Side-chain replacements in a nanobody against a DUF6527 protein

The target is a DUF6527 family protein from Gammaproteobacteria, possibly just one domain of it. Its site combines strands and loops bearing both nonpolar and charged side chains.

Target sequence: MIWLARIWAAIRKVVSRWFETELRTYRVEGDTLPKYIHSNHLIHLVDDGESWSAAFMCPCGCGDVLEVALIKNARQSWTLSVDAENRPTLHPSIWRTTGCRSHFWIRKGHIHWCGKTG

Starting nanobody: QVQLQESGGGLVQAGGSLTLSCAVSGLTYNINAMGWFRQAPGKEREFVAAINWLLDSTYYTDSVKGRFTISRDNAKNTVFLQMNSLKPEDTAVYYCAAGRSLKPSKYSLEEKYTYWGQGTQVTVSS

Predicted complex (target, then binder):
Amino acid sequence: MIWLARIWAAIRKVVSRWFETELRTYRVEGDTLPKYIHSNHLIHLVDDGESWSAAFMCPCGCGDVLEVALIKNARQSWTLSVDAENRPTLHPSIWRTTGCRSHFWIRKGHIHWCGKTG
Amino acid sequence: QVQLQESGGGLVQAGGSLTLSCAVSGLTYNINAMGWFRQAPGKEREFVAAINWLLDSTYYTDSVKGRFTISRDNAKNTVFLQMNSLKPEDTAVYYCAAGRSLKPSKYSLEEKYTYWGQGTQVTVSS
Repeated sequence: MIWLARIWAAIRKVVSRWFETELRTYRVEGDTLPKYIHSNHLIHLVDDGESWSAAFMCPCGCGDVLEVALIKNARQSWTLSVDAENRPTLHPSIWRTTGCRSHFWIRKGHIHWCGKTG
Repeated sequence: QVQLQESGGGLVQAGGSLTLSCAVSGLTYNINAMGWFRQAPGKEREFVAAINWLLDSTYYTDSVKGRFTISRDNAKNTVFLQMNSLKPEDTAVYYCAAGRSLKPSKYSLEEKYTYWGQGTQVTVSS
């Protein structure tokens, strides 16, 4: 019985990782975001060769699309880095002051929640 | 379903003042700027002013600089256009519009704004 429980736990862990958000970066040229943003995409908006913003679905599942400034002269700006597999890292964390009020990091395409037990 | 509702229009004598308000409901992630446009009879709609709260900046067309001030009340999701020293040539229907944060040169471009109000008439008599 304990072996079946271990096997079942391993299966559940593998299946749950299939549903985890892993973001890939897609570069969009211009000043307009796509009408639809897939839940596994982070849109890197580049306007006239300048990194303008990053946009992505809120990972909490609320359905909101978030946009953070990459432009340096914004009131608050983020730094986007993209690895060889197109996985984004944003610095600093994203802390929503409205809506679902989610607080998380995006690192190598994965969501790292802040204080979700608190 | 962003909705914009202008108010504060009316009839005023030259040299007078008016404050236009634009109440915004249903704000979404991609709305970080609002603009005012105006259309006089027989003319194309023209840019007046914009406020960008992603970049914390304001922009004005030359003909209103020093007379008009755009501002925002975050608590009420309301944008204002204070119009002072009004002239008969300011007579127009004034529209508020909402859009995303853009470079300053693009705020005069109507097609960059996604949502529009119904307009409010401002008439300046001589």

Structures and effects on binding alike are computed judgments, not measurements. Residues are numbered sequentially along each chain, not by an antibody scheme. Every replacement is in the binder, and each variant is built on and compared with the reference, the best design so far.

1. L55F and R100S alter two binding loops. In CDR2, L55 rests on target W52. In CDR3, R100 forms a salt bridge with target E67, hydrogen-bonds to the D31 backbone and lies against L33. Should this variant bind worse than the reference? Yes, it is predicted to, and no reliable pose emerges. Serine lacks arginine's reach and charge, though phenylalanine's bulk may also contribute.

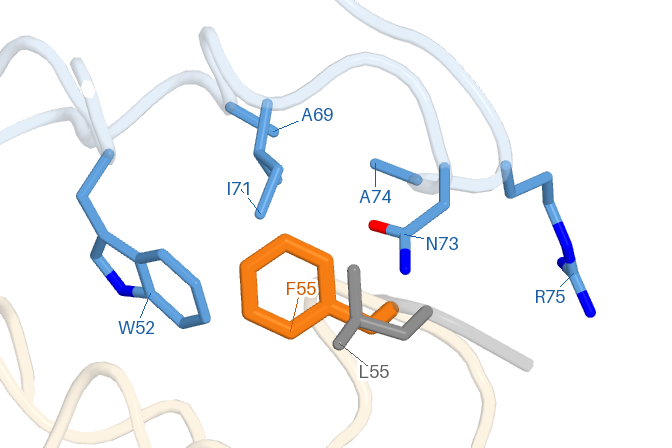
L55F near target W52, A69 and R75, with the old side chain gray, the new one orange and target residues blue. Here and below, any dashes link polar atoms that lie close in one sampled model; the text follows the consensus of the predictions, so the two can differ.

2. L54H changes a CDR2 leucine touching target A69, while R100G removes the arginine that meets target D31, L33 and E67. Would the pair bind any differently? Yes, more weakly in the prediction, with no dependable placement. Glycine cannot make a salt bridge, and histidine may be too polar for its spot. Either could be responsible.

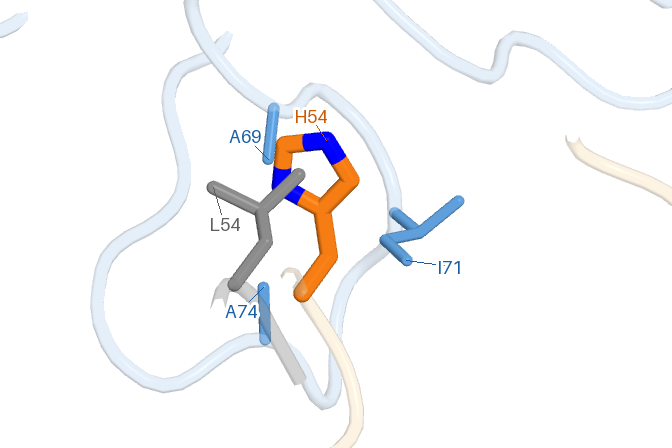
L54H near target A69, I71 and A74.

3. L54P replaces only the leucine against target A69. What is its expected effect? It is expected to diminish binding, and the binder's position becomes uncertain. Proline is shorter and restricts the backbone, so it may both sacrifice packing and distort CDR2.

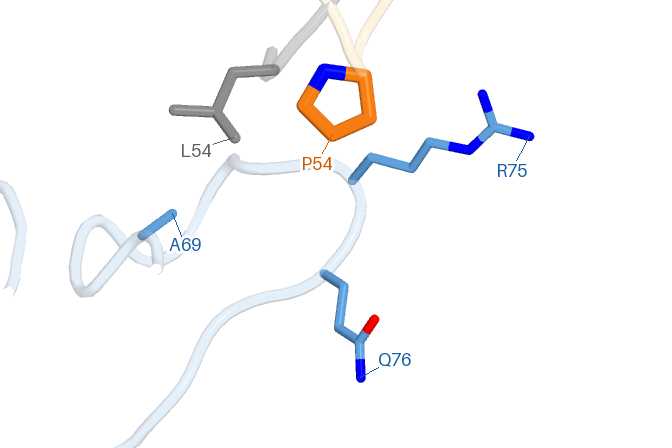
L54P overlaid on the reference pose, near target A69, R75 and Q76.

4. K103R and L109I both fall in CDR3. K103 pairs with target D48 and leans on W52, while L109 has no lasting target contact. Tighter or looser binding? Much tighter, by prediction. R103 stays on W52 and now forms salt bridges with target D47 and E50, while I109 makes no steady contact. Arginine's broad, flat charged group plausibly suits an aromatic ring flanked by acids, though neither replacement is tested alone. This variant becomes the reference.

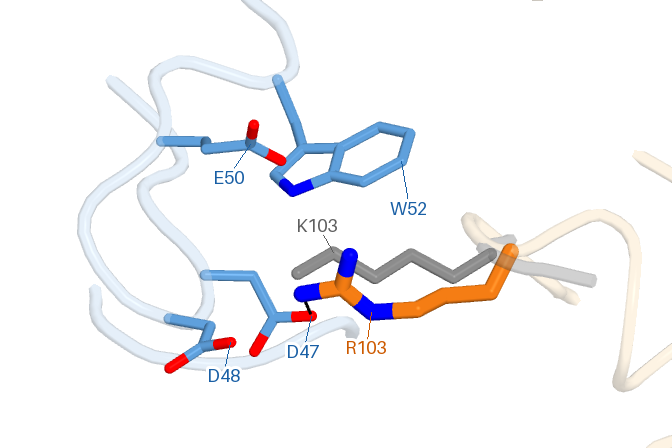
K103R near target D47, D48, E50 and W52.

5. I31T puts a small polar side chain in CDR1, where the isoleucine has no regular contact with the target. Harmful or helpful? Helpful, according to the prediction. T31 has no regular contact either, but binder R103 gains a hydrogen bond to the target D47 backbone. The benefit appears indirect, and the contacts do not show how it arises. T31 is carried forward.

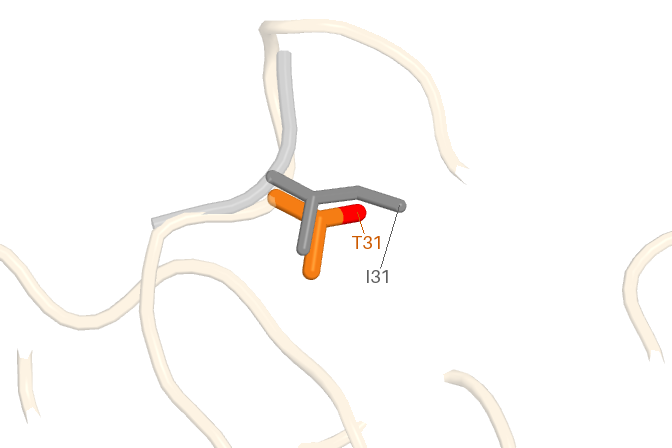
I31T, with no target residue close enough to draw.

6. L54S and L55R make two CDR2 leucines polar. In the current reference, L54 lies along target E67, V68 and A69, while L55 touches A74 and shares a backbone hydrogen bond with R75. Could this boost affinity? No, predicted binding falls sharply, without a credible pose. Serine probably gives up packing, and the new arginine may be repelled by target R75.

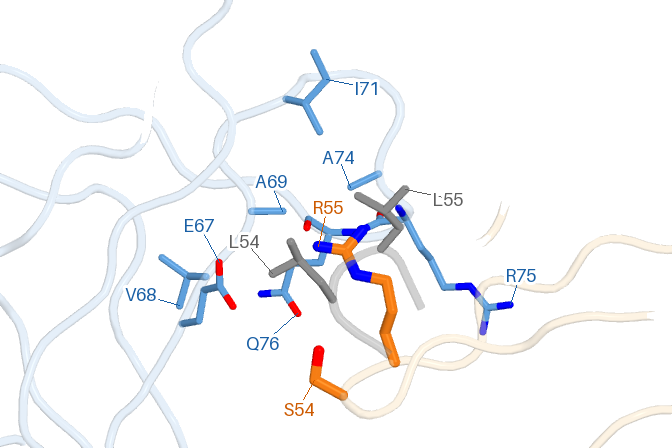
L54S and L55R overlaid on the reference pose, near target E67, V68, A69, A74 and R75.

7. R100M changes only the arginine that engages target D31, L33 and E67. Should it bind worse than the reference? Yes, far worse in the prediction, and no trustworthy pose is found. Methionine is long enough to pack but cannot replace the salt bridge or the side chain's hydrogen bonding. This suggests that the charged tip matters, consistent with the serine and glycine variants.

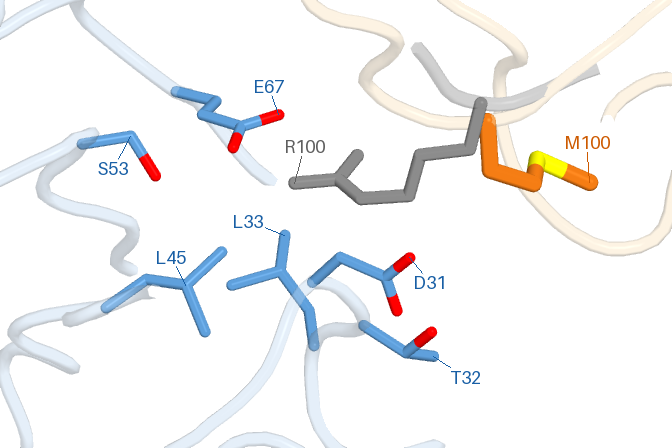
R100M overlaid on the reference pose, near target D31, L33 and E67.

8. L102F enlarges a CDR3 leucine that sits against target D31 and W52. Would it bind any differently? Yes, it is predicted to bind much more weakly, and its placement is unreliable. The rigid ring may be hard to accommodate in the loop as it stands.

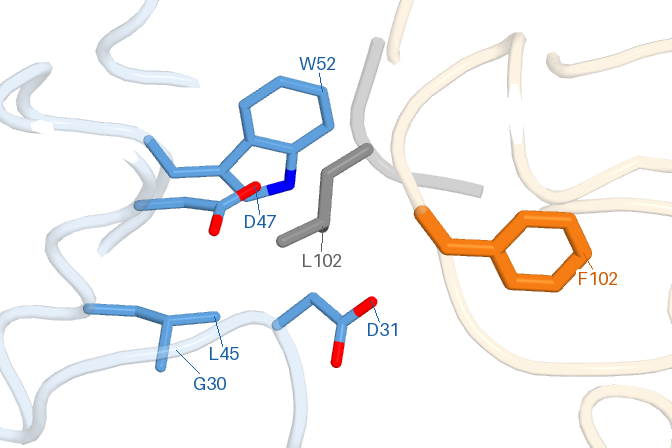
L102F near target D31, L45, D47 and W52.

9. L102F now comes with K106G. L102 touches target D31 and W52, while K106, further along CDR3, makes no persistent contact. What is the expected effect? The pair is expected to enhance binding. F102 reaches target L45 and S53 as well as D31 and W52, and G106 has no steady partner. The gain comes even though L54 leaves target A69 and R103 loses its links to target D47 and E50. Since F102 alone fares poorly, K106G makes the difference here, perhaps by letting the loop flex to seat the ring. Both replacements join the reference.

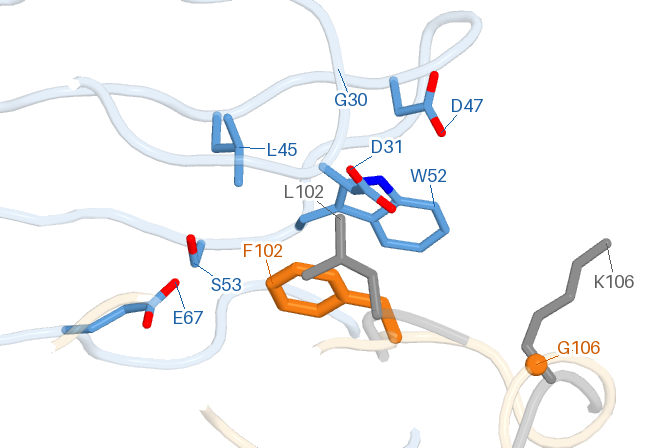
L102F and K106G, with target D31, L45, W52 and S53.

10. F102M and R103G remove the ring lying on target D31, L45, W52 and S53, and the arginine leaning on W52. Tighter or looser? Far looser, as modelled, and the binder shifts. M102 makes a backbone hydrogen bond to target W52, and G103 one to D31. Binder L55 picks up target W52 and A69, and R100 picks up K35, but binder Y29 loses its hold on target L33, P34 and K35. The new contacts seem a poor substitute for two large side chains around W52.

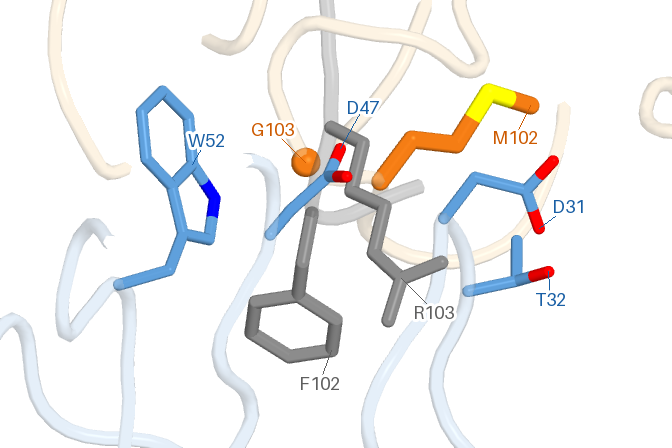
F102M and R103G, with the old binder overlaid on the new pose, near target D31, D47 and W52.

11. Y29D and F102V replace two aromatics. In CDR1, Y29 nestles against target L33, I37 and V65 and hydrogen-bonds to the backbone of P34 and K35. F102 covers target D31, L45, W52 and S53. Harmful or helpful? Very harmful, the prediction says, leaving no convincing pose. Aspartate would bring charge into a greasy patch, and valine is probably too short to stand in for the ring.

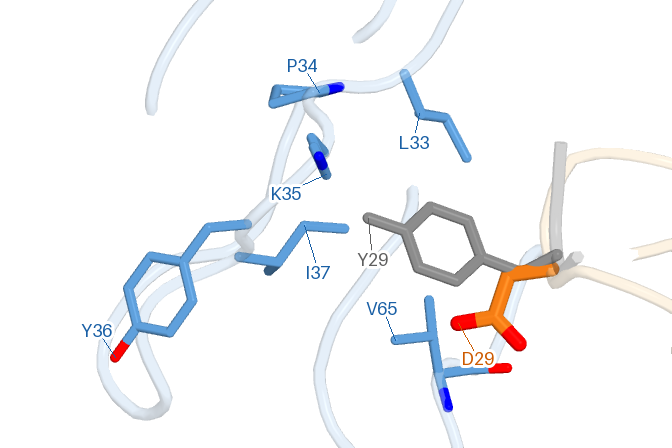
Y29D overlaid on the reference pose, near target L33, P34, K35, I37 and V65.

12. Y29R and N30Y change neighbors in CDR1. Y29 occupies the patch at target L33, I37 and V65 and bonds to P34 and K35, while N30 touches L33 and hydrogen-bonds to its backbone. Could they boost affinity? No, a large loss is predicted, with no settled placement. Arginine may suit the nonpolar patch poorly, and tyrosine may be too long to repeat asparagine's bond.

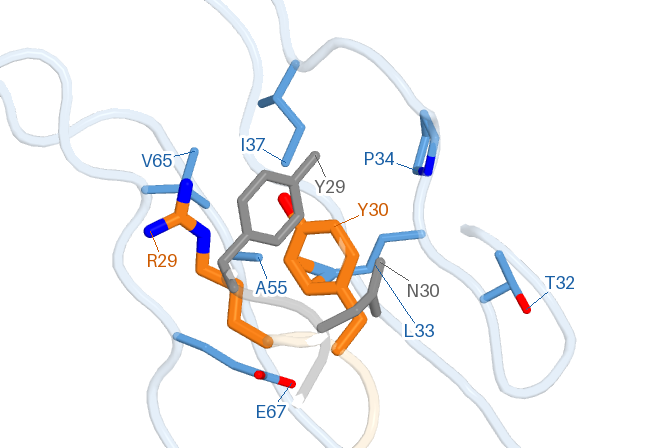
Y29R and N30Y near target L33, P34, I37 and V65.

13. Y29L and L54V introduce smaller nonpolar side chains. Y29 has its packing on target L33, I37 and V65 and its bonds to P34 and K35, while L54 touches target E67 and V68. Should this variant bind worse? Yes, much worse by prediction. L29 keeps the same packing partners but lacks the hydrogen bonds, and V54 meets target E67 and A69. Tyrosine's hydroxyl therefore looks important, although valine may share the blame.

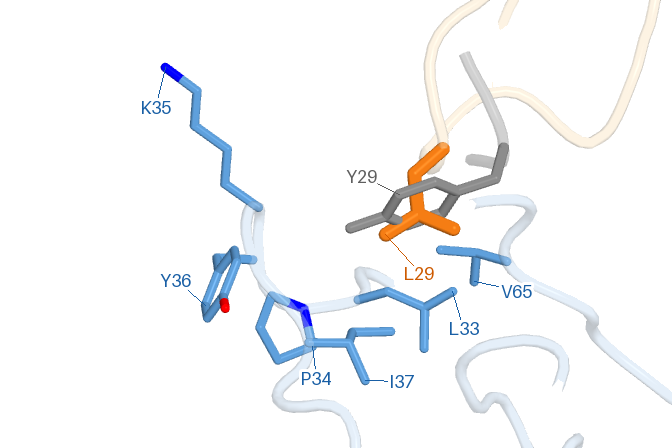
Y29L near target L33, P34, K35, I37 and V65.

14. D56F and R100S each remove a charge. In CDR2, D56 lies against target R75 and forms a salt bridge with it, while R100 holds target D31, L33 and E67. Would binding be any different? Yes, it is computed to be far weaker, and the pose is uncertain. Losing both ion pairs is a likely cause, but every variant lacking R100 has fared poorly, so the cost of D56F remains unclear.

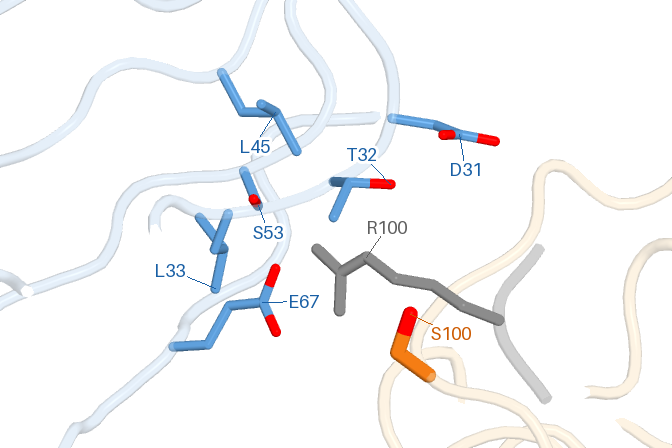
R100S overlaid on the reference pose, near target D31, L33 and E67.

15. R103T and K112E replace two basic CDR3 residues. R103 rests on target W52, and K112 forms a salt bridge with target D31. What effect is expected? Binding is expected to diminish. Neither new residue keeps a steady contact, and F102 loses target D31, although L54 regains target A69. Threonine probably falls short of W52, and glutamate may be repelled by D31.

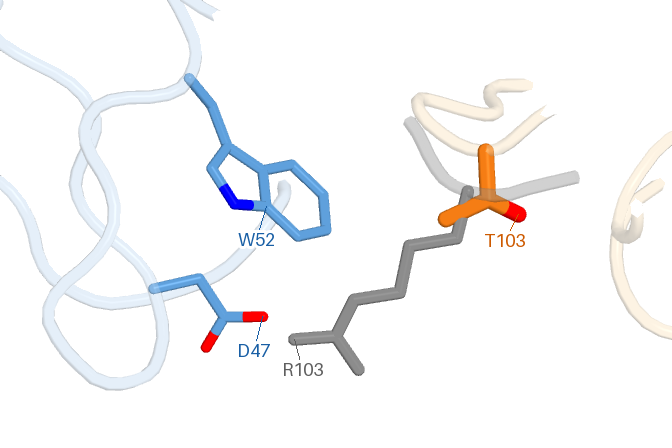
R103T near target D47 and W52.

The best design is variant 9, which carries I31T, L102F, K103R, K106G and L109I. It has a confidently modelled interface and is predicted to bind far better than the starting nanobody.

Final sequence: QVQLQESGGGLVQAGGSLTLSCAVSGLTYNTNAMGWFRQAPGKEREFVAAINWLLDSTYYTDSVKGRFTISRDNAKNTVFLQMNSLKPEDTAVYYCAAGRSFRPSGYSIEEKYTYWGQGTQVTVSS

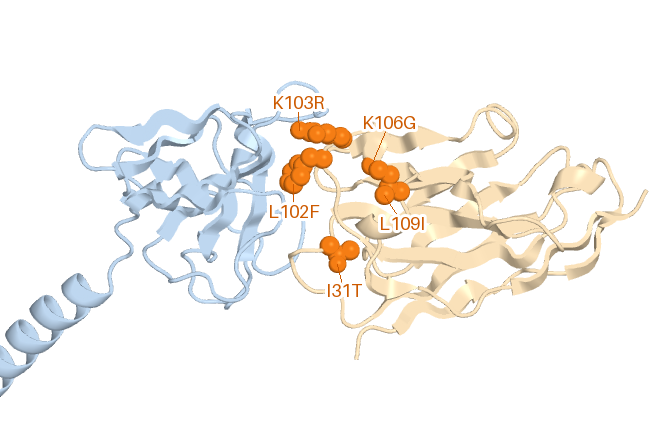
The final complex, with the target pale blue, the binder pale orange and side chains that differ from the start as orange spheres.

Against this target, the predictions favor arginine at binder position 100, reaching target E67 and the D31 backbone, the clearest requirement for a single charged residue. They favor an aromatic ring at 102 over target L45 and W52, provided glycine at 106 accompanies it, and arginine at 103 against W52. Threonine at 31 helps without a steady contact of its own.

The remaining preferences rest mostly on paired replacements. Tyrosine at binder position 29 combines nonpolar packing with hydrogen bonds to the target backbone, with N30 bonding beside it. Leucines at 54 and 55 supply packing, while D56 and K112 complement target R75 and D31. The predictions argue against removing these charge pairs, putting charge at 29, using proline at 54, or shrinking the side chains around target W52.